Researcher: How can a nanobody grip a surface that mixes aromatic rings with charges of both signs, burying the rings without stranding the charges? The target is a bacterial YgjP-like metallopeptidase domain-containing protein.

Target sequence: MSNKEFKDRVLSWAKIINVNPKEIQIRKMKRKWASCSSNGRLSFNEELLCQSLEFIDYVIVHELLHLRYPTHNKMFKLMLDIYLKEAEKIK

Starting nanobody, numbered sequentially rather than by an antibody scheme: DVQLVESGGGVVQPGGSLRLSCVASGYTISDGPVGWYRQAPGKEREKVAHILGPDYTSYADSAKGRFTISRDESKNTVYLQMNSLRPEDTAAYYCRAYDGDLRDSYWGQGTLVTVSS

A model of the two together, with the target as the first chain:
Amino acid sequence: MSNKEFKDRVLSWAKIINVNPKEIQIRKMKRKWASCSSNGRLSFNEELLCQSLEFIDYVIVHELLHLRYPTHNKMFKLMLDIYLKEAEKIK
Amino acid sequence: DVQLVESGGGVVQPGGSLRLSCVASGYTISDGPVGWYRQAPGKEREKVAHILGPDYTSYADSAKGRFTISRDESKNTVYLQMNSLRPEDTAAYYCRAYDGDLRDSYWGQGTLVTVSS
Repeated sequence: MSNKEFKDRVLSWAKIINVNPKEIQIRKMKRKWASCSSNGRLSFNEELLCQSLEFIDYVIVHELLHLRYPTHNKMFKLMLDIYLKEAEKIK
Repeated sequence: DVQLVESGGGVVQPGGSLRLSCVASGYTISDGPVGWYRQAPGKEREKVAHILGPDYTSYADSAKGRFTISRDESKNTVYLQMNSLRPEDTAAYYCRAYDGDLRDSYWGQGTLVTVSS
């Protein structure tokens, strides 16, 4: 998956979830797949682009949800499950 | 401390079945992705399956239709049901778990699967 295809996919998920990331970065990262800054910048490990589509979508949805739910509380987990069911439908 | 312990490996004939188990302690298996990987002698470690949510799973092409990943939250255990086994499935099988922040990953020590006539 190219950088452009990946960023377009993040923006597509952002529309579905109804969040607005301030910035989307793809960079080398150690020991993690993604991070979400407090000001709404999403950073993704460049190695993510070579993973399965299911894992890519999991990480995208997970990080986008942090724009609305900063912690892994009950609402975060519920919404993650809902959007993963959506990911299953469109794959 | 997070610990993953695999079991259920063994020697089986081609066409046979095995069920692998990965029991976690210090980690709740529903908090992040959990997967099975394998490494055959002389080869690189490769993904076999991931369970990413209650109804969201991913399989390598070599596993599709033959292997099923599942989890039992009450036992804090992830399973790999392997059916229609082939000699090329011979490998050490490893459980891998990520924490909820998708930072660190944890590995089990592996369980051996040998498929031979």

Modeller: Every structure and binding outcome here is computed, not measured. Edited residues are the binder's, and the residues they touch are the target's.

Researcher: Round one is L52W/G53T/D104I. In CDR2, L52 packs on target E54, F55 and Y58, and G53 grazes L84. In CDR3, D104 forms a salt bridge with R31.

Modeller: The modelled interface improves, making this the running best. W52 lies against target F55 and Y58, while T53 packs on L80 and D81 and hydrogen-bonds to D81. I104 has no steady partner. Fuller coverage of the target's helices probably outweighs the lost salt bridge.

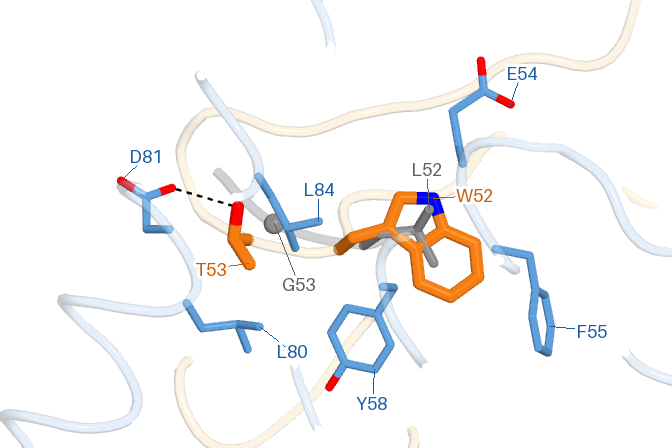
L52W and G53T near target F55, Y58, L80 and D81, with old side chains gray, new ones orange and target residues blue. Each close-up shows one of several predicted models, with close polar atoms joined by dashes; a bond that most other predictions lack is treated as absent in the text.

Researcher: What about W52H/S58N/D101T? W52 covers those two rings, S58 touches target E54, and D101, in CDR3, sits near the like charge of E63.

Modeller: The calculation strongly disfavors it. The pose shifts, and although N58 and T101 gain hydrogen bonds, H52 misses target F55 and binder T53 loses its packing. Histidine may be too small and polar here.

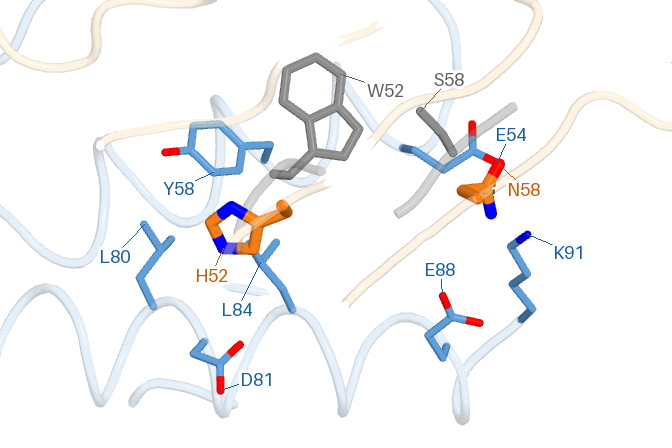
W52H and S58N near target E54, Y58 and L84.

Researcher: Next is G100S/D101Y. The G100 backbone hydrogen-bonds to target Y58 and H62, and D101 still faces E63.

Modeller: This pair is favored and carried forward. In a shifted pose, S100 packs on H62, Y101 brushes H72, and the binder's framework K47 pairs with target E54. Removing repulsion between two acids plausibly helps, though neither edit is tested alone.

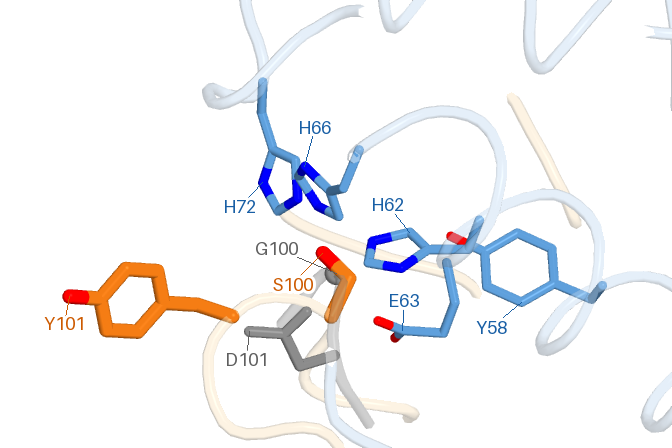
G100S and D101Y near target H62, E63 and H72.

Researcher: And W52M/S100H/I104D? W52 now touches target E54, F55 and Y58, S100 touches H62, and I104 rests on R31 and K32.

Modeller: The modelled interface deteriorates sharply. M52 keeps the same partners and H100 hydrogen-bonds to H62, but D104 scarcely reaches R31, and binder K47 loses its salt bridge as the pose moves. Those losses may be the cost.

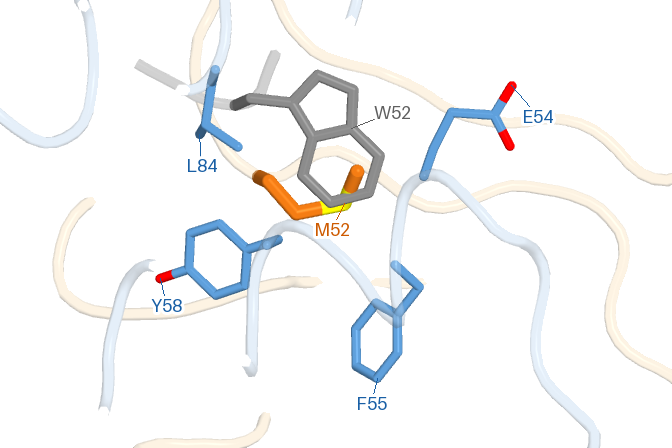
W52M near target E54, F55 and Y58.

Researcher: Y56F/L102K? Y56, in CDR2, packs on target L84, K85 and E88, while L102, in CDR3, only skims K32.

Modeller: The prediction is essentially unchanged, so the running best stays. Both new residues keep the old contacts, suggesting that the ring at 56 matters more than its hydroxyl and that 102 is peripheral.

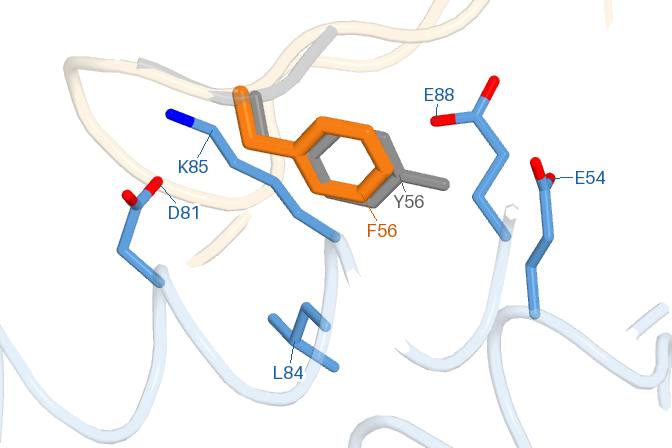
Y56F near target L84, K85 and E88.

Researcher: T53S/R103Q comes next. T53 holds target L80 and D81. R103, in CDR3, pairs backbones with W33, packs on A34 and forms a salt bridge with E63.

Modeller: It is heavily disfavored, with no reliable placement from which to read contacts. Serine lacks threonine's methyl and glutamine lacks arginine's charge; either could matter.

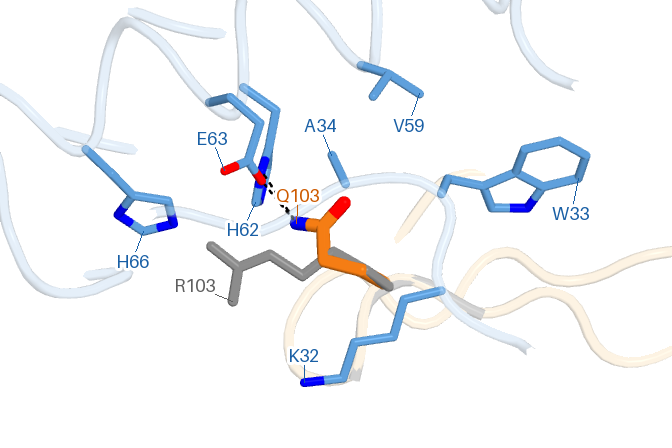
R103Q near target W33, A34 and E63.

Researcher: How does W52L/I104E fare? W52 sits on target E54, F55 and Y58, and I104 on R31 and K32.

Modeller: The modelled interface deteriorates greatly. E104 keeps its packing and adds a salt bridge to R31, but L52 loses target F55. The new charge pair apparently cannot replace that aromatic contact.

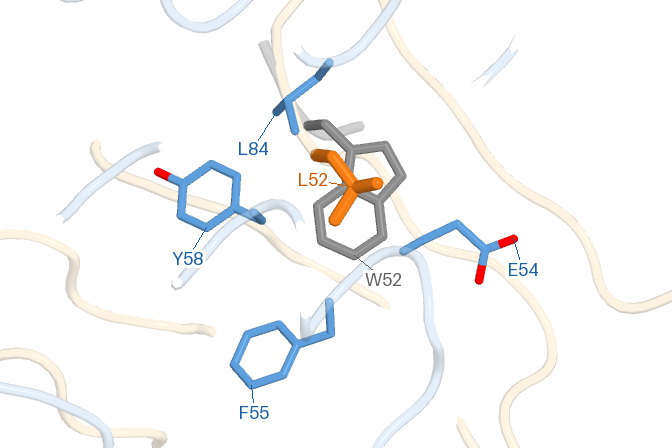
W52L near target E54, F55 and Y58.

Researcher: Consider V34M/W52F/Y56K. V34, in CDR1, has no steady contact, W52 covers the aromatic patch, and Y56 spans target L84, K85 and E88.

Modeller: The calculation disfavors this by a wide margin. M34 stays out of contact and F52 keeps tryptophan's partners. K56 forms a salt bridge with E88 but leaves L84 and K85, and binder T53 loses its packing, so thinner coverage of that helix is a likely cause.

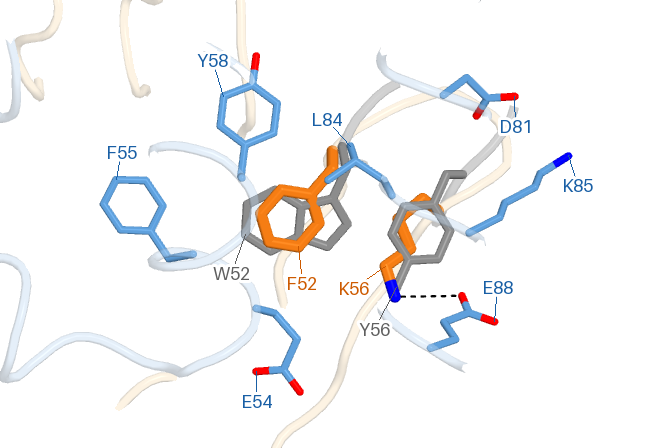
W52F and Y56K near target F55, Y58, L84 and E88.

Researcher: Then S58T/L102T? S58 hydrogen-bonds to target E54, and L102 grazes K32.

Modeller: The modelled interface improves, and both edits join the running best. The threonines keep those contacts, while binder R96 gains a hydrogen bond to target Q51. Branching might steady a backbone, but the contacts leave the gain largely unexplained.

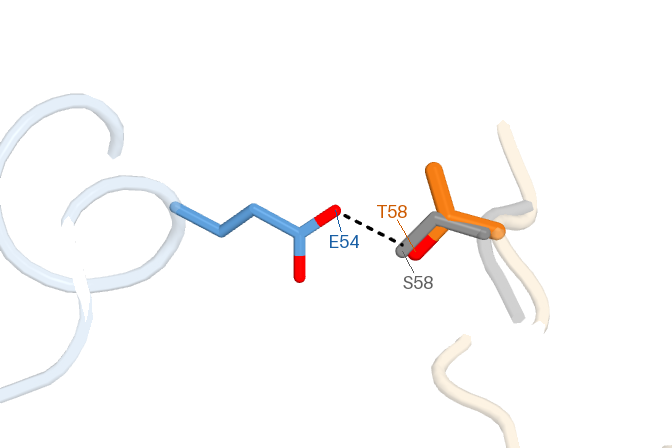
S58T beside target E54.

Researcher: What of T102I/S105L? T102 brushes target K32, and S105, also in CDR3, packs on and hydrogen-bonds to W33.

Modeller: The calculation sees little difference, and the running best stands. I102 remains marginal, and L105 packs on W33 without the hydrogen bond. Extra nonpolar contact may offset that loss.

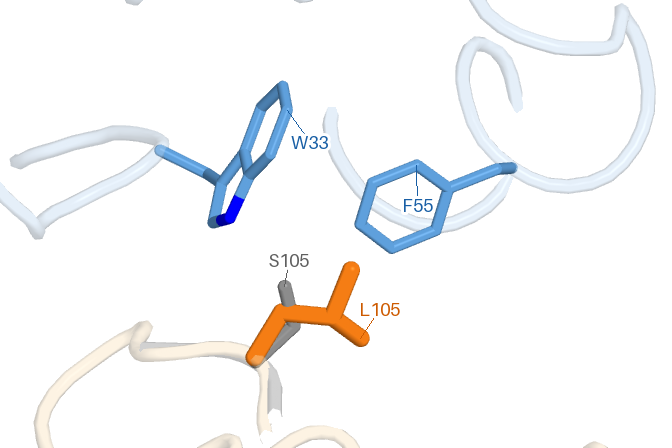
S105L near target W33 and F55.

Researcher: Take S100V/Y101H/R103I. S100 touches target H62, Y101 touches H72, and R103 links W33, A34 and E63.

Modeller: That is disfavored. V100 and H101 keep their partners, but the pose shifts and I103 pairs backbones with R31 instead of W33. Losing the E63 salt bridge probably lets the loop slip.

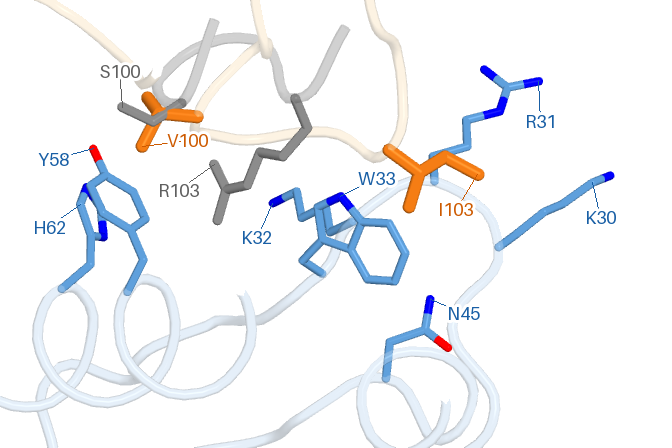
R103I and S100V near target R31, W33 and H62, with the old binder laid onto the new pose.

Researcher: W52L/I104E returns, now with the two threonines present. W52 and I104 start with the same partners as before.

Modeller: The modelled interface deteriorates, though less steeply this time. E104 again pairs with R31, while L52 touches only target E54. Losing both aromatic partners is the likelier cause.

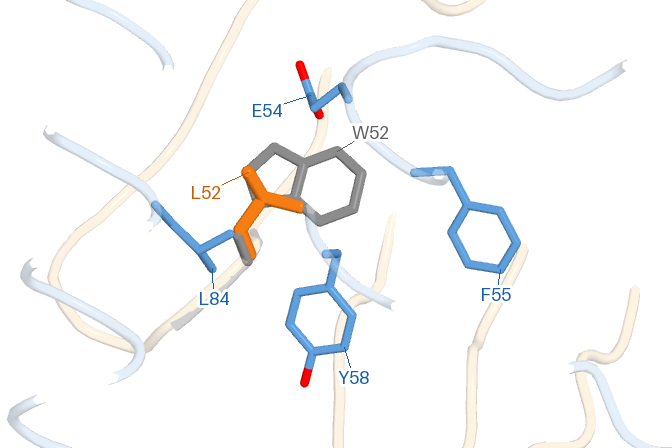
W52L beside target E54, F55 and Y58.

Researcher: P33K/S100L? P33, in CDR1, rests on target Y58, and S100 on H62.

Modeller: The calculation strongly disfavors it and settles on no trustworthy pose. Both replacements are longer and may crowd that helix, but this is conjecture.

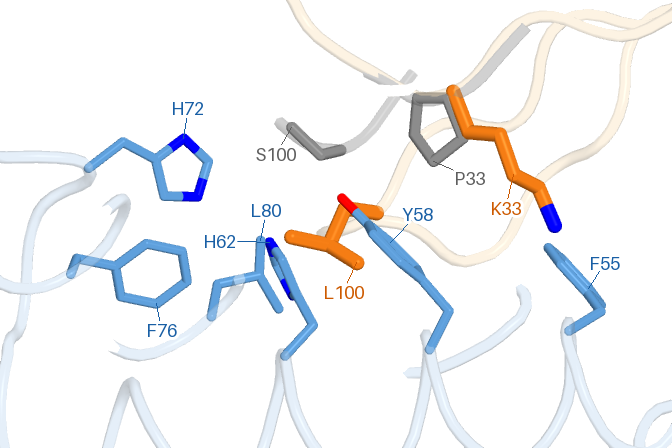
S100L and P33K near target Y58 and H62, with the variant laid onto the earlier design's pose.

Researcher: W52L/T53G restores two starting residues. W52 covers target E54, F55 and Y58, and T53 holds L80 and D81.

Modeller: A large deterioration of the modelled interface follows. L52 loses target F55, G53 has no steady contact, and binder D55 and Y56 let go of target K85. This suggests the CDR2 pair contributes to round one's gain, without separating its members.

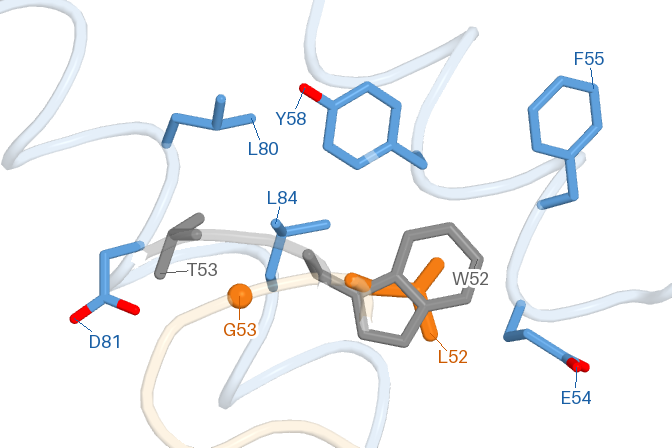
W52L and T53G near target F55, Y58, L80 and D81.

Researcher: And W52F/Y56K, leaving V34 alone? W52 has its usual partners, and Y56 packs on target L84, K85 and E88, now also hydrogen-bonding to E88.

Modeller: Again it is heavily disfavored, so V34M is not needed for such a loss. F52 retains its partners, while K56 keeps only E88, through packing and a salt bridge. Lysine seems a poor substitute for a ring, though the smaller F52 may contribute.

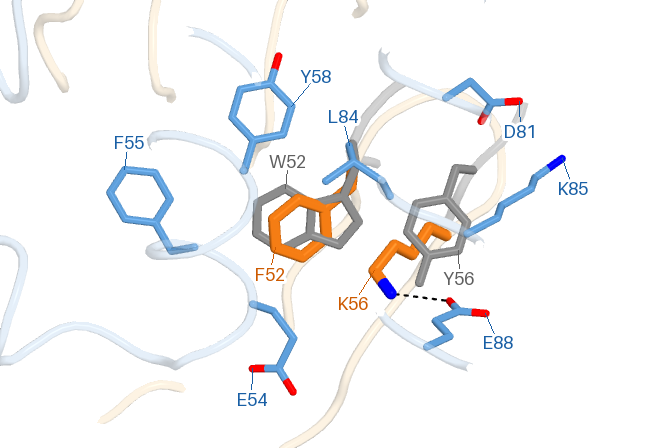
W52F and Y56K near target F55, L84, K85 and E88.

Researcher: What about R103W/S105L? R103 ties together target W33, A34 and E63, and S105 hydrogen-bonds to W33.

Modeller: The modelled interface deteriorates markedly. W103 packs widely, including on target F55, Y58 and H62, but loses the backbone pairing and salt bridge, while L105 loses contact. Since S105L is tolerated alongside T102I, suspicion falls on replacing the arginine.

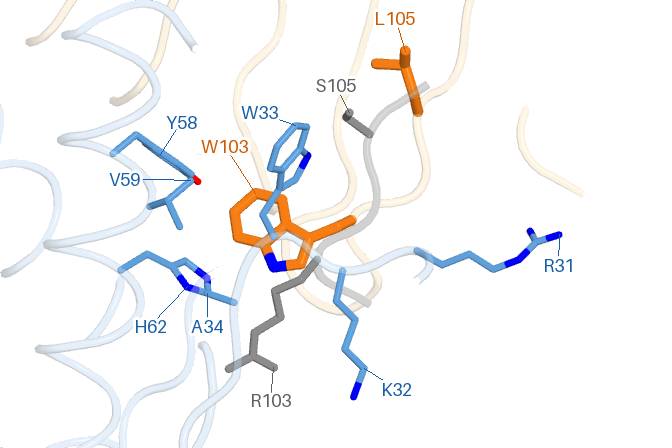
R103W and S105L near target W33, A34, Y58 and H62.

Researcher: T53K/T58R/I104S? T53 and T58 hydrogen-bond to target D81 and E54 respectively, and I104 packs on R31 and K32.

Modeller: This is strongly disfavored, and no dependable pose emerges. Long basic side chains may not fit where threonines meet those acids, and serine offers little packing, but the cause is unresolved.

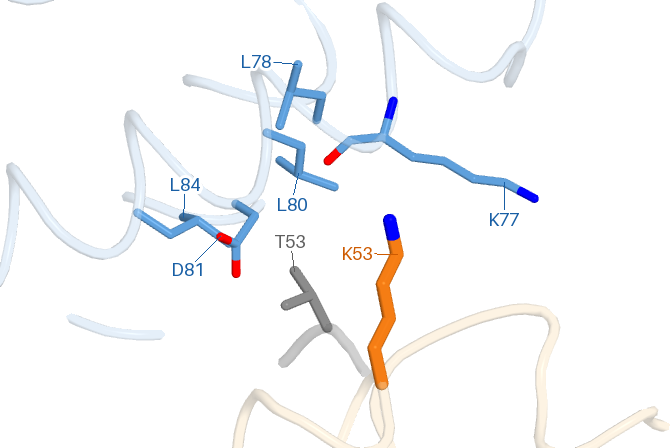
T53K near target L80 and D81, with the variant laid onto the earlier design's pose.

Researcher: How about Y56E/I104L? Y56 lies along target L84, K85 and E88, and I104 along R31 and K32.

Modeller: The calculation disfavors it severely and cannot place the binder with confidence. Glutamate removes the ring and could repel E88, making it a likelier culprit than the conservative leucine.

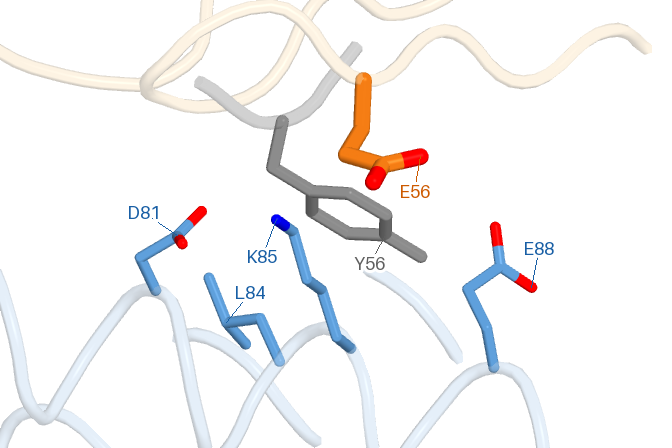
Y56E near target L84, K85 and E88.

Researcher: And P33Y/R96K/I104V? P33 touches target Y58. R96, in CDR3, hydrogen-bonds to Q51 and packs on F55, while I104 touches R31 and K32.

Modeller: The modelled interface deteriorates badly, leaving the pose uncertain. Tyrosine may crowd the site, and lysine lacks arginine's flat, hydrogen-bonding tip, but the three edits cannot be disentangled.

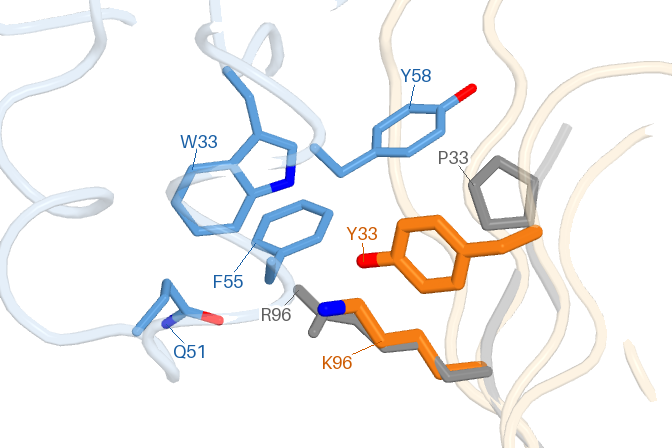
P33Y and R96K near target Q51, F55 and Y58, with the variant laid onto the earlier design's pose.

Researcher: Which design is best overall?

Modeller: The one from round nine, carrying L52W/G53T/S58T/G100S/D101Y/L102T/D104I. The calculation favors it far above the start and gives it a confident interface.

Final sequence: DVQLVESGGGVVQPGGSLRLSCVASGYTISDGPVGWYRQAPGKEREKVAHIWTPDYTTYADSAKGRFTISRDESKNTVYLQMNSLRPEDTAAYYCRAYDSYTRISYWGQGTLVTVSS

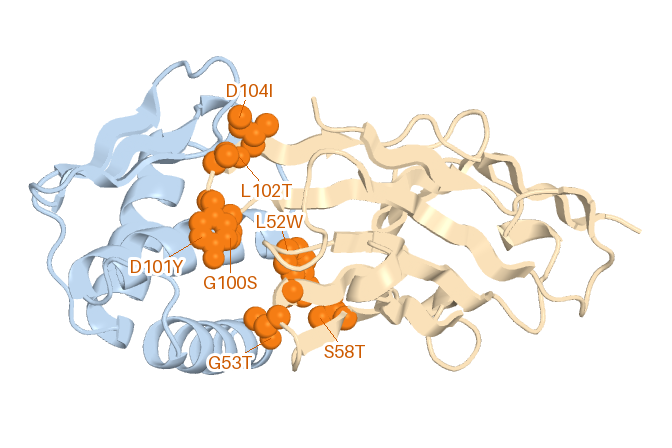
The final complex, with the target pale blue, the binder pale orange and side chains that differ from the start as orange spheres.

Researcher: So what does this target want from a binder?

Modeller: The predictions favor broad packing held by a few polar anchors, although grouped edits make each preference an inference. In CDR2, that means tryptophan at 52 over target F55 and Y58, threonines at 53 and 58 reaching D81 and E54, and an aromatic ring at 56 along L84, K85 and E88.

In CDR3, they favor arginine at 103 linking target W33 and E63, a small residue at 100 against H62, uncharged tyrosine at 101 by H72, and isoleucine at 104 on R31 and K32. Binder P33, K47 and R96 supply supporting contacts, while 102 tolerates variety.

They argue against shrinking 52, charging 56, enlarging 33 or replacing the arginine at 103. Above all, they disfavor gaining a salt bridge at the expense of aromatic packing.